The target was a PspA-associated domain-containing protein from the Terrabacteria group.

Target sequence: MIIRLLGQGQFDVSEETVAALNELDAALQAAVDRGDELAFRQALGEMLVLVQERGHRLPDDYLGPSDLVLPPADATVEEVRALLGEEGLIPG

Starting nanobody, numbered sequentially along the chain: QLQLQESGPGLVKPSETLSLTCTVSGGSINLSRSAYGWIRQPPGKGLEWIGDIYFGGYTDYNPSLENRVTISVDTSKNQFSLKLSSVTAADTAVYYCARQSASTGNSPDYMVRGQGTLVTVSS

Modelled complex:
Amino acid sequence: MIIRLLGQGQFDVSEETVAALNELDAALQAAVDRGDELAFRQALGEMLVLVQERGHRLPDDYLGPSDLVLPPADATVEEVRALLGEEGLIPG
Amino acid sequence: QLQLQESGPGLVKPSETLSLTCTVSGGSINLSRSAYGWIRQPPGKGLEWIGDIYFGGYTDYNPSLENRVTISVDTSKNQFSLKLSSVTAADTAVYYCARQSASTGNSPDYMVRGQGTLVTVSS
């Protein structure tokens, strides 16, 4: 799966990392649903760090499509709520 | 039905700024659900991603172009624009504006794309 982190580029992440991201996405959705801003900030931050640390960063001149674009660390609860839809940020 | 249409000069002199506008009709620009951007195809070559504008006004640009590119949106006019500075003959291409879902990044295969407009850089 190829994930874009805005301002940081594209990362190729393993299926194992995607599974970990799905757990964080569930936590993110729950935090947004109950208005828990602290839990929201923690879950989003952990998702971004997980991609940065476990992902393989693609070269800056790679122009292949991304499967997903994650919100930046300073995205608001309202901005992320607008993106979540019924399946959260991570499809599947 | 959403439609995108490119407009702007078809001929630009070297060293000047290429400026294009994309007008959206049949729906409104909604950065919370979509990204809006530009791709181009030089003669005889494949598609090249230029950049996109995302929610919150965040932009991402092709690194080879980023110091010359500005993409902006004007929601009151339902338009977004491209400015590419300091052009050369290498910037001659068919330019397309496009809309994609915010969950997909820099894919050249956008959900909705304009018809394209040829811009020639010639001295």
């Amino acid at each position: 799966m190829i994930i874009r982190l805005l301002g940081q580029g594209q990362f190729d992440v393993s299926e194992e990392t995607v599974a970990a991201l799905n757990e964080l996405d569930a936590a993110l959705q729950a935090a947004v649903d109950r208005g828990d801003e602290l839990a929201f900030r923690q879950a989003l931050g952990e998702m971004l760090v997980l991609v940065q640390e476990r992902g393989h960063r693609l070269p800056d001149d790679y122009l292949g499509p991304s499967d997903l674009v994650l919100p930046p660390a300073d995205a608001t609860v309202e901005e992320v709520r607008a993106l979540l839809g019924e399946e959260g940020l991570i499809p599947g | 039905q959403l439609q995108l249409q490119e407009s702007g000069p078809g001929l630009v002199k070297p060293s000047e700024t290429l400026s294009l506008t994309c007008t959206v009709s049949g729906g409104s620009i909604n950065l919370s659900r979509s990204a809006y951007g530009w791709i181009r195809q030089p003669p005889g070559k494949g598609l090249e991603w230029i950049g996109d504008i995302y929610f919150g006004g965040y932009t991402d640009y092709n690194p080879s172009l980023e110091n010359r590119v500005t993409i902006s949106v004007d929601t009151s006019k339902n338009q977004f624009s491209l400015k590419l500075s300091s052009v050369t003959a290498a910037d001659t291409a068919v330019y397309y504006c496009a809309r994609q879902s915010a969950s997909t990044g820099n894919s050249p295969d956008y959900m909705v794309r304009g018809q394209g407009t040829l811009v020639t850089v010639s001295s």

All structures and effects on binding described here were computed, and none was measured by experiment.

## Design 1: S103M

The replacement S103M altered a serine in the binder's CDR3 that only grazed target D67, L68 and V69. It was predicted to be neutral, and the starting sequence remained the baseline, the best design so far. Methionine made the same marginal contacts, suggesting that its extra length found nothing to grip.

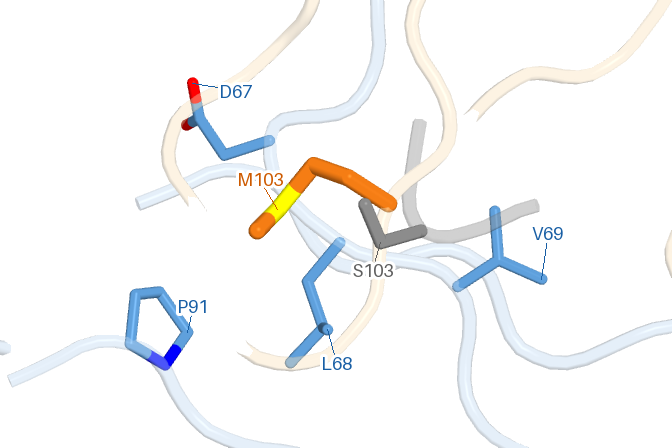
S103M near target D67, L68, V69 and P91, with the old side chain in gray, the new one in orange and target residues in blue. In every panel, a dashed line is a polar contact in that particular model; the text goes by what most predictions agree on, which may be fewer bonds.

## Design 2: A102V

A102V enlarged a CDR3 alanine that scarcely reached target V69. The design ranked about level with the baseline and was not kept. Valine did pack against V69, but this small hydrophobic contact was apparently too little to matter.

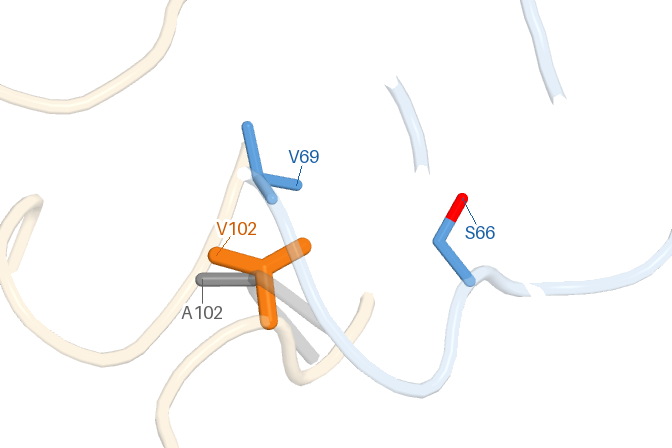
A102V beside target S66 and V69, with the old binder superposed on the new pose.

## Design 3: S32V

In CDR1, S32V replaced a serine at the fringe of the target's helical residues A82 and L83. Predicted affinity was essentially unchanged, so the baseline stood. Valine also made only glancing contact, probably because it was too short to engage the helix in this pose.

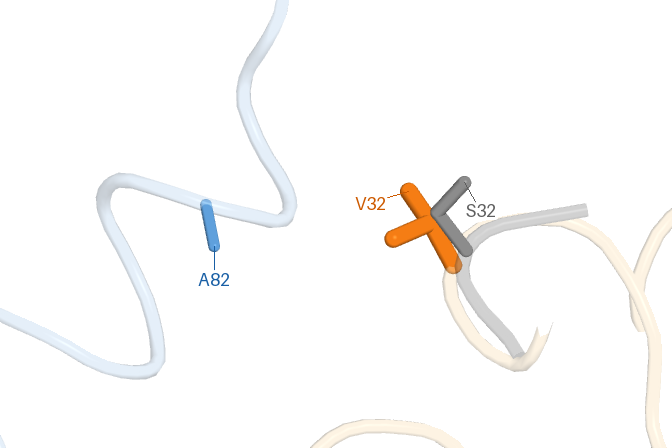
S32V beside target A82, with the old binder superposed on the new pose.

## Design 4: G56A

G56A added a methyl group to a CDR2 glycine that lay just within reach of target E79. Predicted binding was stronger, and this design became the baseline. Alanine packed against E79, although binder W49 lost its contact with target L63. The methyl group may have filled a small gap, and it may also have steadied the loop, since alanine allows fewer backbone conformations than glycine.

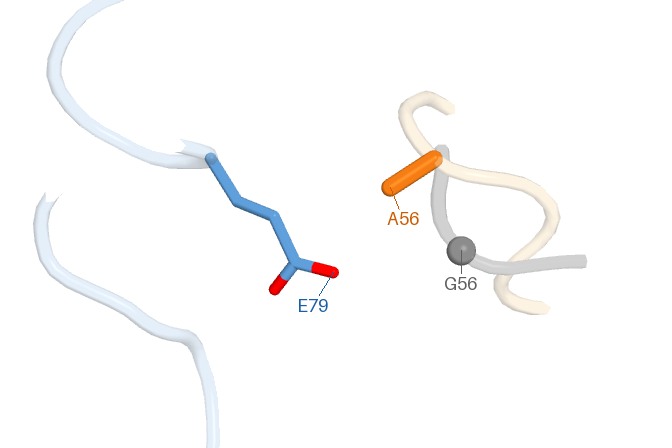
G56A next to target E79.

## Design 5: S32N, F55P and A56L

S32N, F55P and A56L were made together. Binder S32 had skimmed target A82 and L83, F55 had rested on P71, P72 and L83, and A56 had met E79. The design ranked far worse and was dropped. It could not be placed reliably on the target, so its contacts were unknown. Proline may have removed aromatic packing and distorted CDR2, or leucine may have crowded the helix, but no single replacement could be blamed.

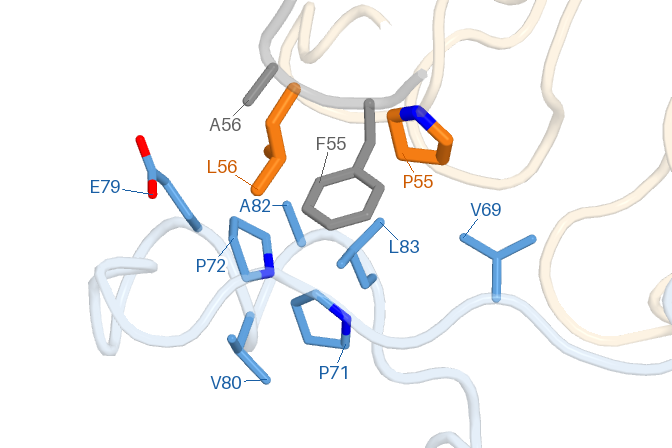
F55P and A56L among target residues including P71, P72, E79 and L83.

## Design 6: Q100M

Q100M exchanged a CDR3 glutamine, in faint contact with target P65 and S66, for a nonpolar residue of similar length. The replacement was expected neither to help nor to hurt, and Q100 stayed. Methionine formed no persistent contact, which suggested that the position contributed little in this pose.

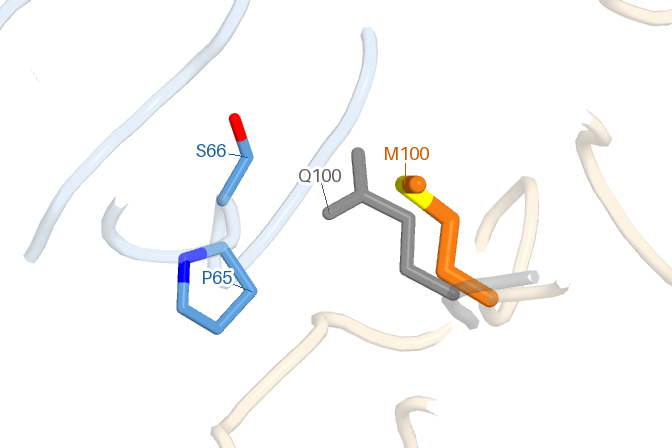
Q100M near target P65 and S66.

## Design 7: Y54E

Y54E removed a CDR2 tyrosine that hydrogen-bonded to target R4 and packed against R4, L6 and V69. Predicted affinity was far lower, and the tyrosine was retained. No dependable pose emerged. Although glutamate could in principle pair with R4, it probably put a charge against the hydrophobic L6 and V69 while giving up the ring that covered them.

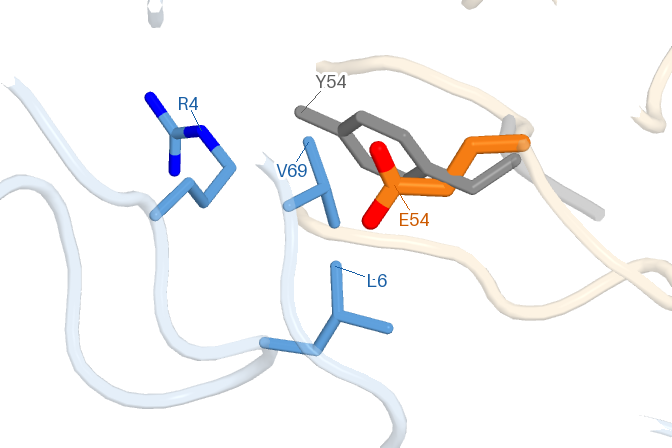
Y54E with target R4, L6 and V69, the variant superposed on the earlier design's pose.

## Design 8: S32I, A102F and S103R

This design combined S32I, A102F and S103R. In the baseline, binder S32 only brushed target A82 and L83, A102 had no lasting contact, and S103 hardly reached target D67 and L68. The combination ranked better, and all three replacements were carried forward.

The pose shifted. I32 packed against target A82 and L83, and F102 against L68 and V69, while R103 lay on target L89 and hydrogen-bonded to the backbone of G88. Binder F55 also gained contact with target V69, and Q100 bonded to the backbone of target S66. The larger side chains plausibly reached surface that the small ones had left uncovered, though their separate shares were unresolved.

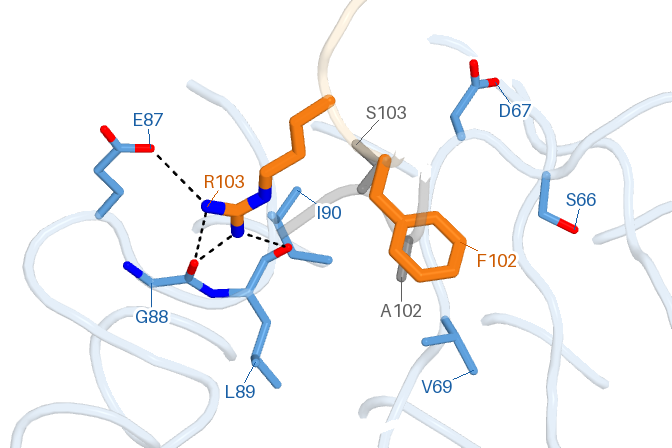
S103R and A102F near target D67, V69, G88 and L89, with the old binder superposed on the new pose.

## Design 9: A56Y

A56Y put a large aromatic residue in place of the binder alanine that sat against target E79. Predicted binding was weaker, so alanine remained. Tyrosine touched both E79 and L83, and binder F55 gained target L6, but I32 lost target A82. The ring may have disturbed the neighbouring fit along the helix, at a site better suited to a methyl group.

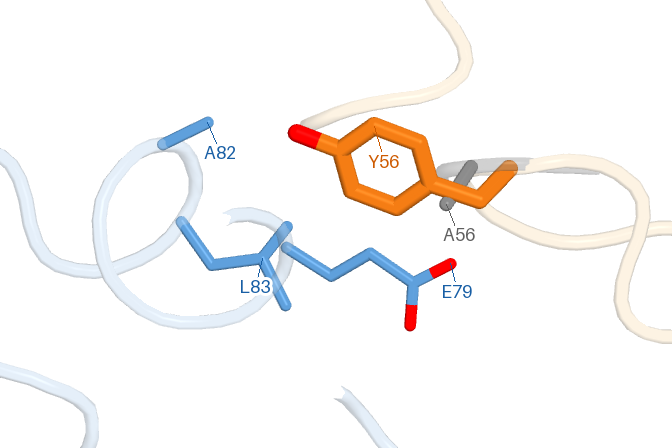
A56Y beside target E79, A82 and L83.

## Design 10: Y54F, F55Y and R103K

Y54F, F55Y and R103K were all chemically conservative. Binder Y54 had hydrogen-bonded to target R4 and covered R4, L6 and V69; F55 had covered V69, P71 and L83; and R103 had engaged G88 and L89. Together the replacements were predicted to be strongly deleterious, and none was kept.

F54 preserved the packing but lacked the hydroxyl that bonded to R4, and Y55 no longer met V69. K103 retained the arginine's contacts and added a main-chain hydrogen bond with target D67. The losses in CDR2 offered the likelier explanation, although none of the three was tested alone.

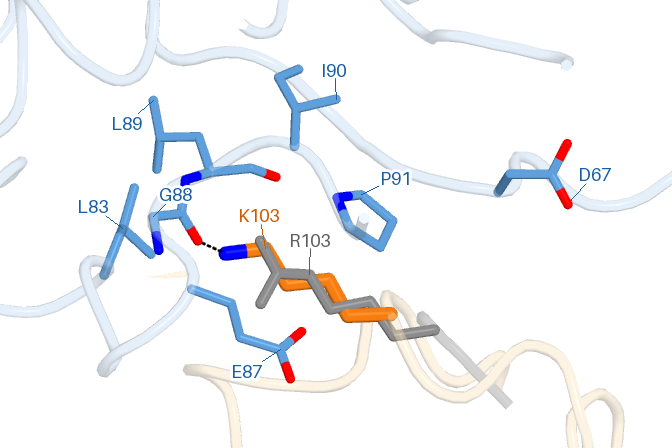
R103K among target residues including D67, G88 and L89.

## Design 11: Q100V

Q100V shortened the binder glutamine, which now lay against target P65 and hydrogen-bonded to the backbone of S66. The design ranked far worse than the baseline and was set aside. Its pose was too uncertain to assign contacts. Valine, short and branched close to the backbone, may have failed to reach P65 or altered the shape of CDR3.

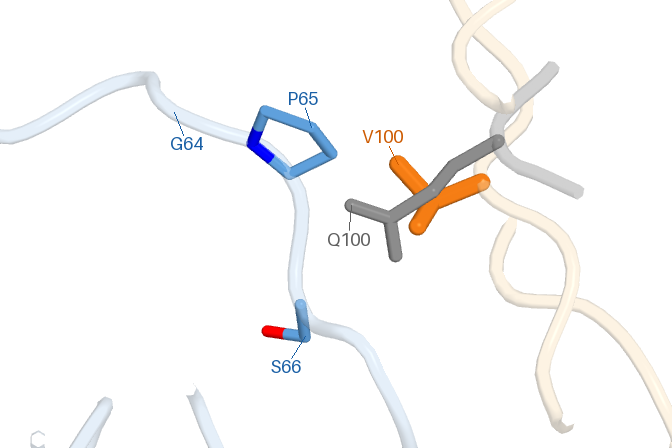
Q100V near target G64, P65 and S66.

## Design 12: Q100Y

Q100Y replaced the same glutamine, with its contacts to target P65 and S66. Predicted affinity was about the same, and the baseline was unchanged. Tyrosine kept the packing against P65 without the bond to S66. That bond therefore seemed dispensable, pointing to reach or branching as valine's difficulty.

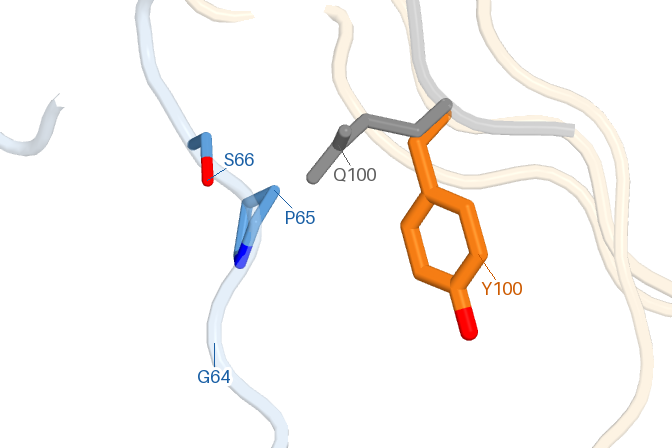
Q100Y near target G64, P65 and S66.

## Design 13: D109P

D109P changed a CDR3 aspartate that had no stable contact with the target. Predicted binding was far stronger, making this design the new baseline. Proline packed against target P65, S66 and D67. Binder F102 and R103 also gained packing against D67, and R103 reached target P91. Removing a negative charge near D67 may have relieved repulsion, while the proline ring supplied a compact nonpolar surface and perhaps stiffened the loop.

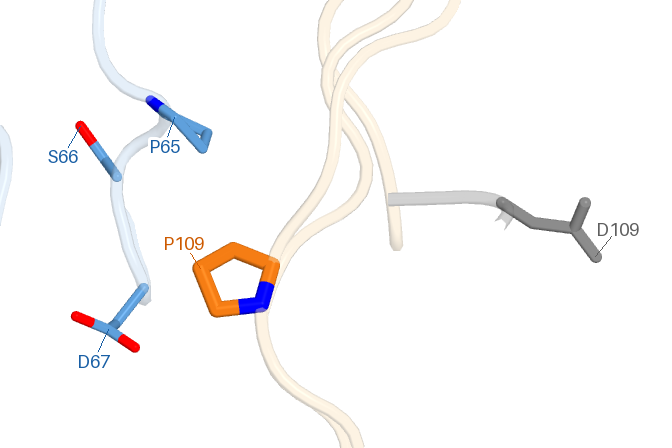
D109P beside target P65, S66 and D67, with the old binder superposed on the new pose.

## Design 14: D60M, F102K and Y110I

D60M, F102K and Y110I were introduced at once. Binder D60 had formed a salt bridge with target R4, packed against L6 and hydrogen-bonded to the backbone of G7. F102 had covered target D67, L68 and V69, whereas Y110 merely grazed P65. Predicted affinity was much lower, and the baseline held.

M60 lay against target R4, L6, G7 and Q8 without either polar interaction, K102 made only slight contacts, and I110 made none consistently. Nearby packing rearranged, with binder W49 moving from target R4 to L63, and F55 from V69 to L6. Loss of the salt bridge and of the aromatic packing could each have contributed.

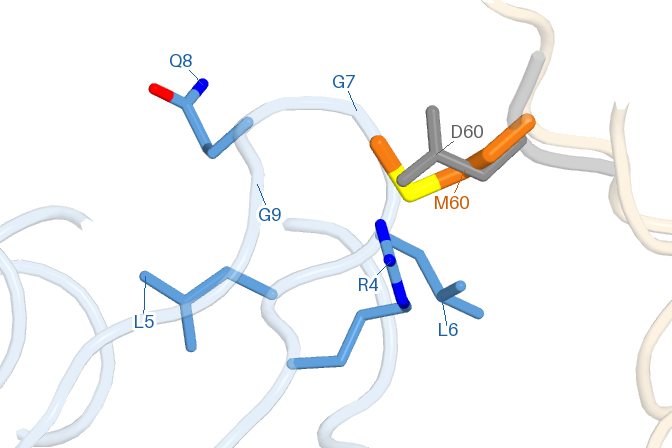
D60M among target residues including R4, L6, G7 and Q8.

## Design 15: F102V

F102V reduced the binder phenylalanine that spanned target D67, L68 and V69. This replacement was expected to hurt and was not adopted. Valine packed only against V69, with which it also formed a main-chain hydrogen bond, and binder R103 regained its bond to target G88. However, F55 lost its packing with target V69, and Q100 with P65 and S66. The broad ring apparently supported its neighbours in a way that the added hydrogen bonds did not replace.

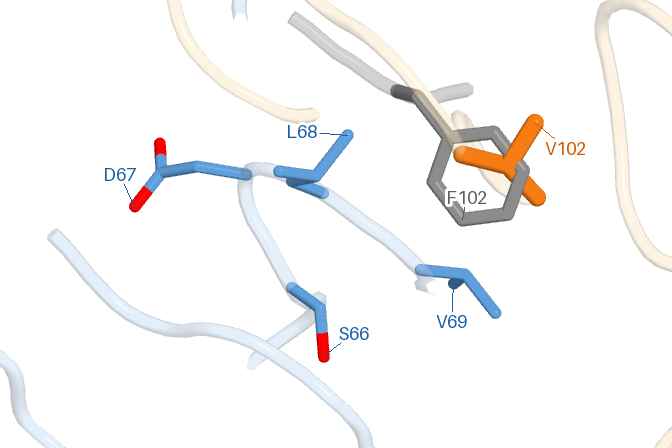
F102V beside target S66, D67, L68 and V69.

## Design 16: D60K, T104I and G105K

D60K was accompanied by T104I and G105K in CDR3. Of the original binder residues, only D60 had steady target contacts, with R4, L6 and G7. The design ranked far worse and was discarded. No trustworthy pose was obtained. A lysine facing R4 would turn attraction into repulsion, a plausible cause, though effects of the other replacements on the loop could not be excluded.

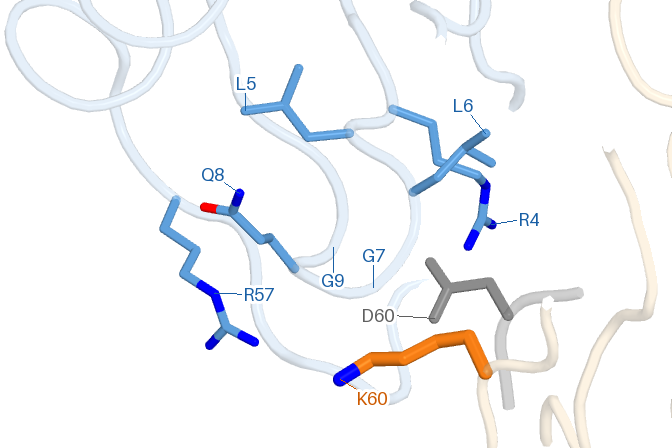
D60K among target residues including R4, L6, G7 and R57.

## Design 17: R103M

R103M removed a binder arginine that now packed against target D67 and P91 and held D67 through both a salt bridge and a main-chain hydrogen bond. The replacement was predicted to be highly deleterious, so R103 stayed. The variant had no well-defined pose. Methionine offers length without charge, and it had also been no better than serine in design 1, so the positive charge probably mattered here.

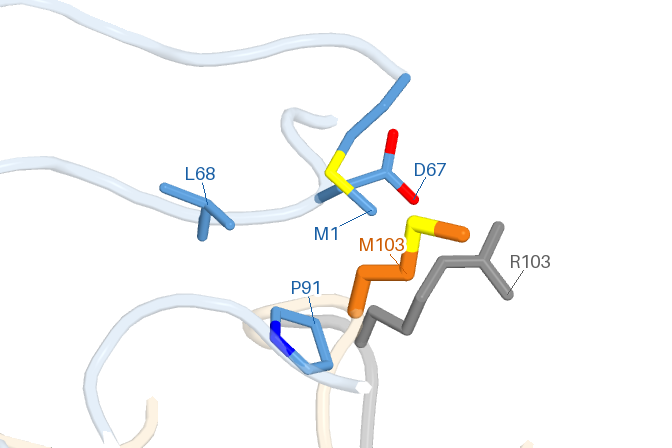
R103M with target M1, D67, L68 and P91, the variant superposed on the earlier design's pose.

## Design 18: I32V

I32V trimmed one carbon from the binder isoleucine resting on target A82 and L83. Predicted binding was little changed, and isoleucine was retained. Valine kept only the L83 contact, implying that packing against A82 added little.

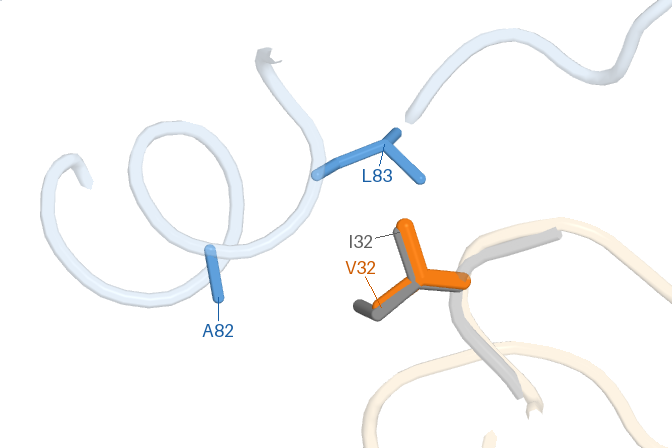
I32V beside target A82 and L83.

## Design 19: Q100E, P109A and Y110S

Q100E, P109A and Y110S all lay in CDR3. Q100 had packed against target P65 and S66 and bonded to the S66 backbone, P109 had covered P65 through D67, and Y110 had lightly touched P65. The design ranked about the same as the baseline and did not displace it.

E100 kept the glutamine's contacts and added a hydrogen bond to S66, A109 still met P65 and D67, and S110 remained peripheral. Binder M111 gained contact with P65, while R103 lost its salt bridge to D67. Gains and losses may have cancelled, and neither the proline nor that salt bridge appeared indispensable in this combination.

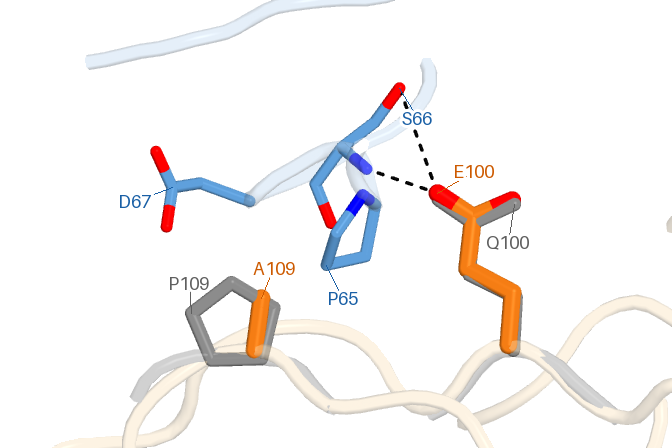
Q100E and P109A near target P65, S66 and D67.

## The resulting design and the target's preferences

Design 13 was the best of the series. It carried S32I, G56A, A102F, S103R and D109P, ranked far better than the starting nanobody, and had a confidently predicted interface.

Final sequence: QLQLQESGPGLVKPSETLSLTCTVSGGSINLIRSAYGWIRQPPGKGLEWIGDIYFAGYTDYNPSLENRVTISVDTSKNQFSLKLSSVTAADTAVYYCARQSFRTGNSPPYMVRGQGTLVTVSS

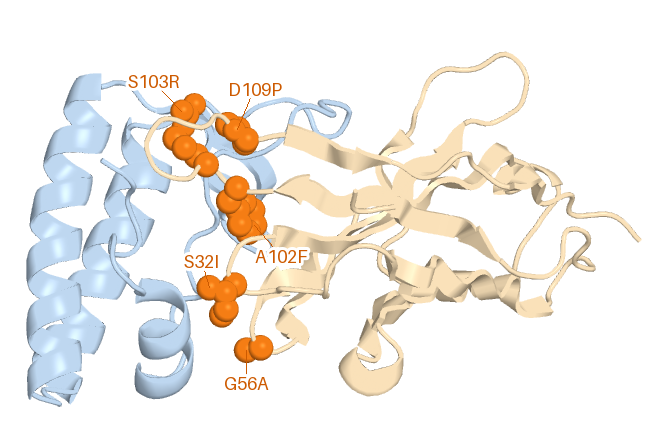
The whole final complex, with the target in pale blue, the binder in pale orange and side chains that differ from the start as orange spheres.

The predictions favored an interface carried by CDR2 and CDR3. In CDR2, this meant a tyrosine at 54 and an aspartate at 60 to engage target R4 and its neighbours, a phenylalanine at 55 over target V69, P71 and L83, and a small alanine at 56 against E79. The evidence for positions 55 and 60 came only from contacts and combined replacements.

In CDR3, they favored an aromatic ring at 102 across target D67 to V69, an arginine at 103 near D67, and a compact, uncharged residue at 109 against P65 to D67. Binder position 100 accepted several longer side chains, and either isoleucine or valine served at 32.

The single replacements to avoid, on these predictions, were an acid at 54, a bulky ring at 56, valine at 100 or in place of F102, and methionine in place of R103. Combinations that removed binder F55 or D60 also ranked far worse, even when every change was chemically conservative.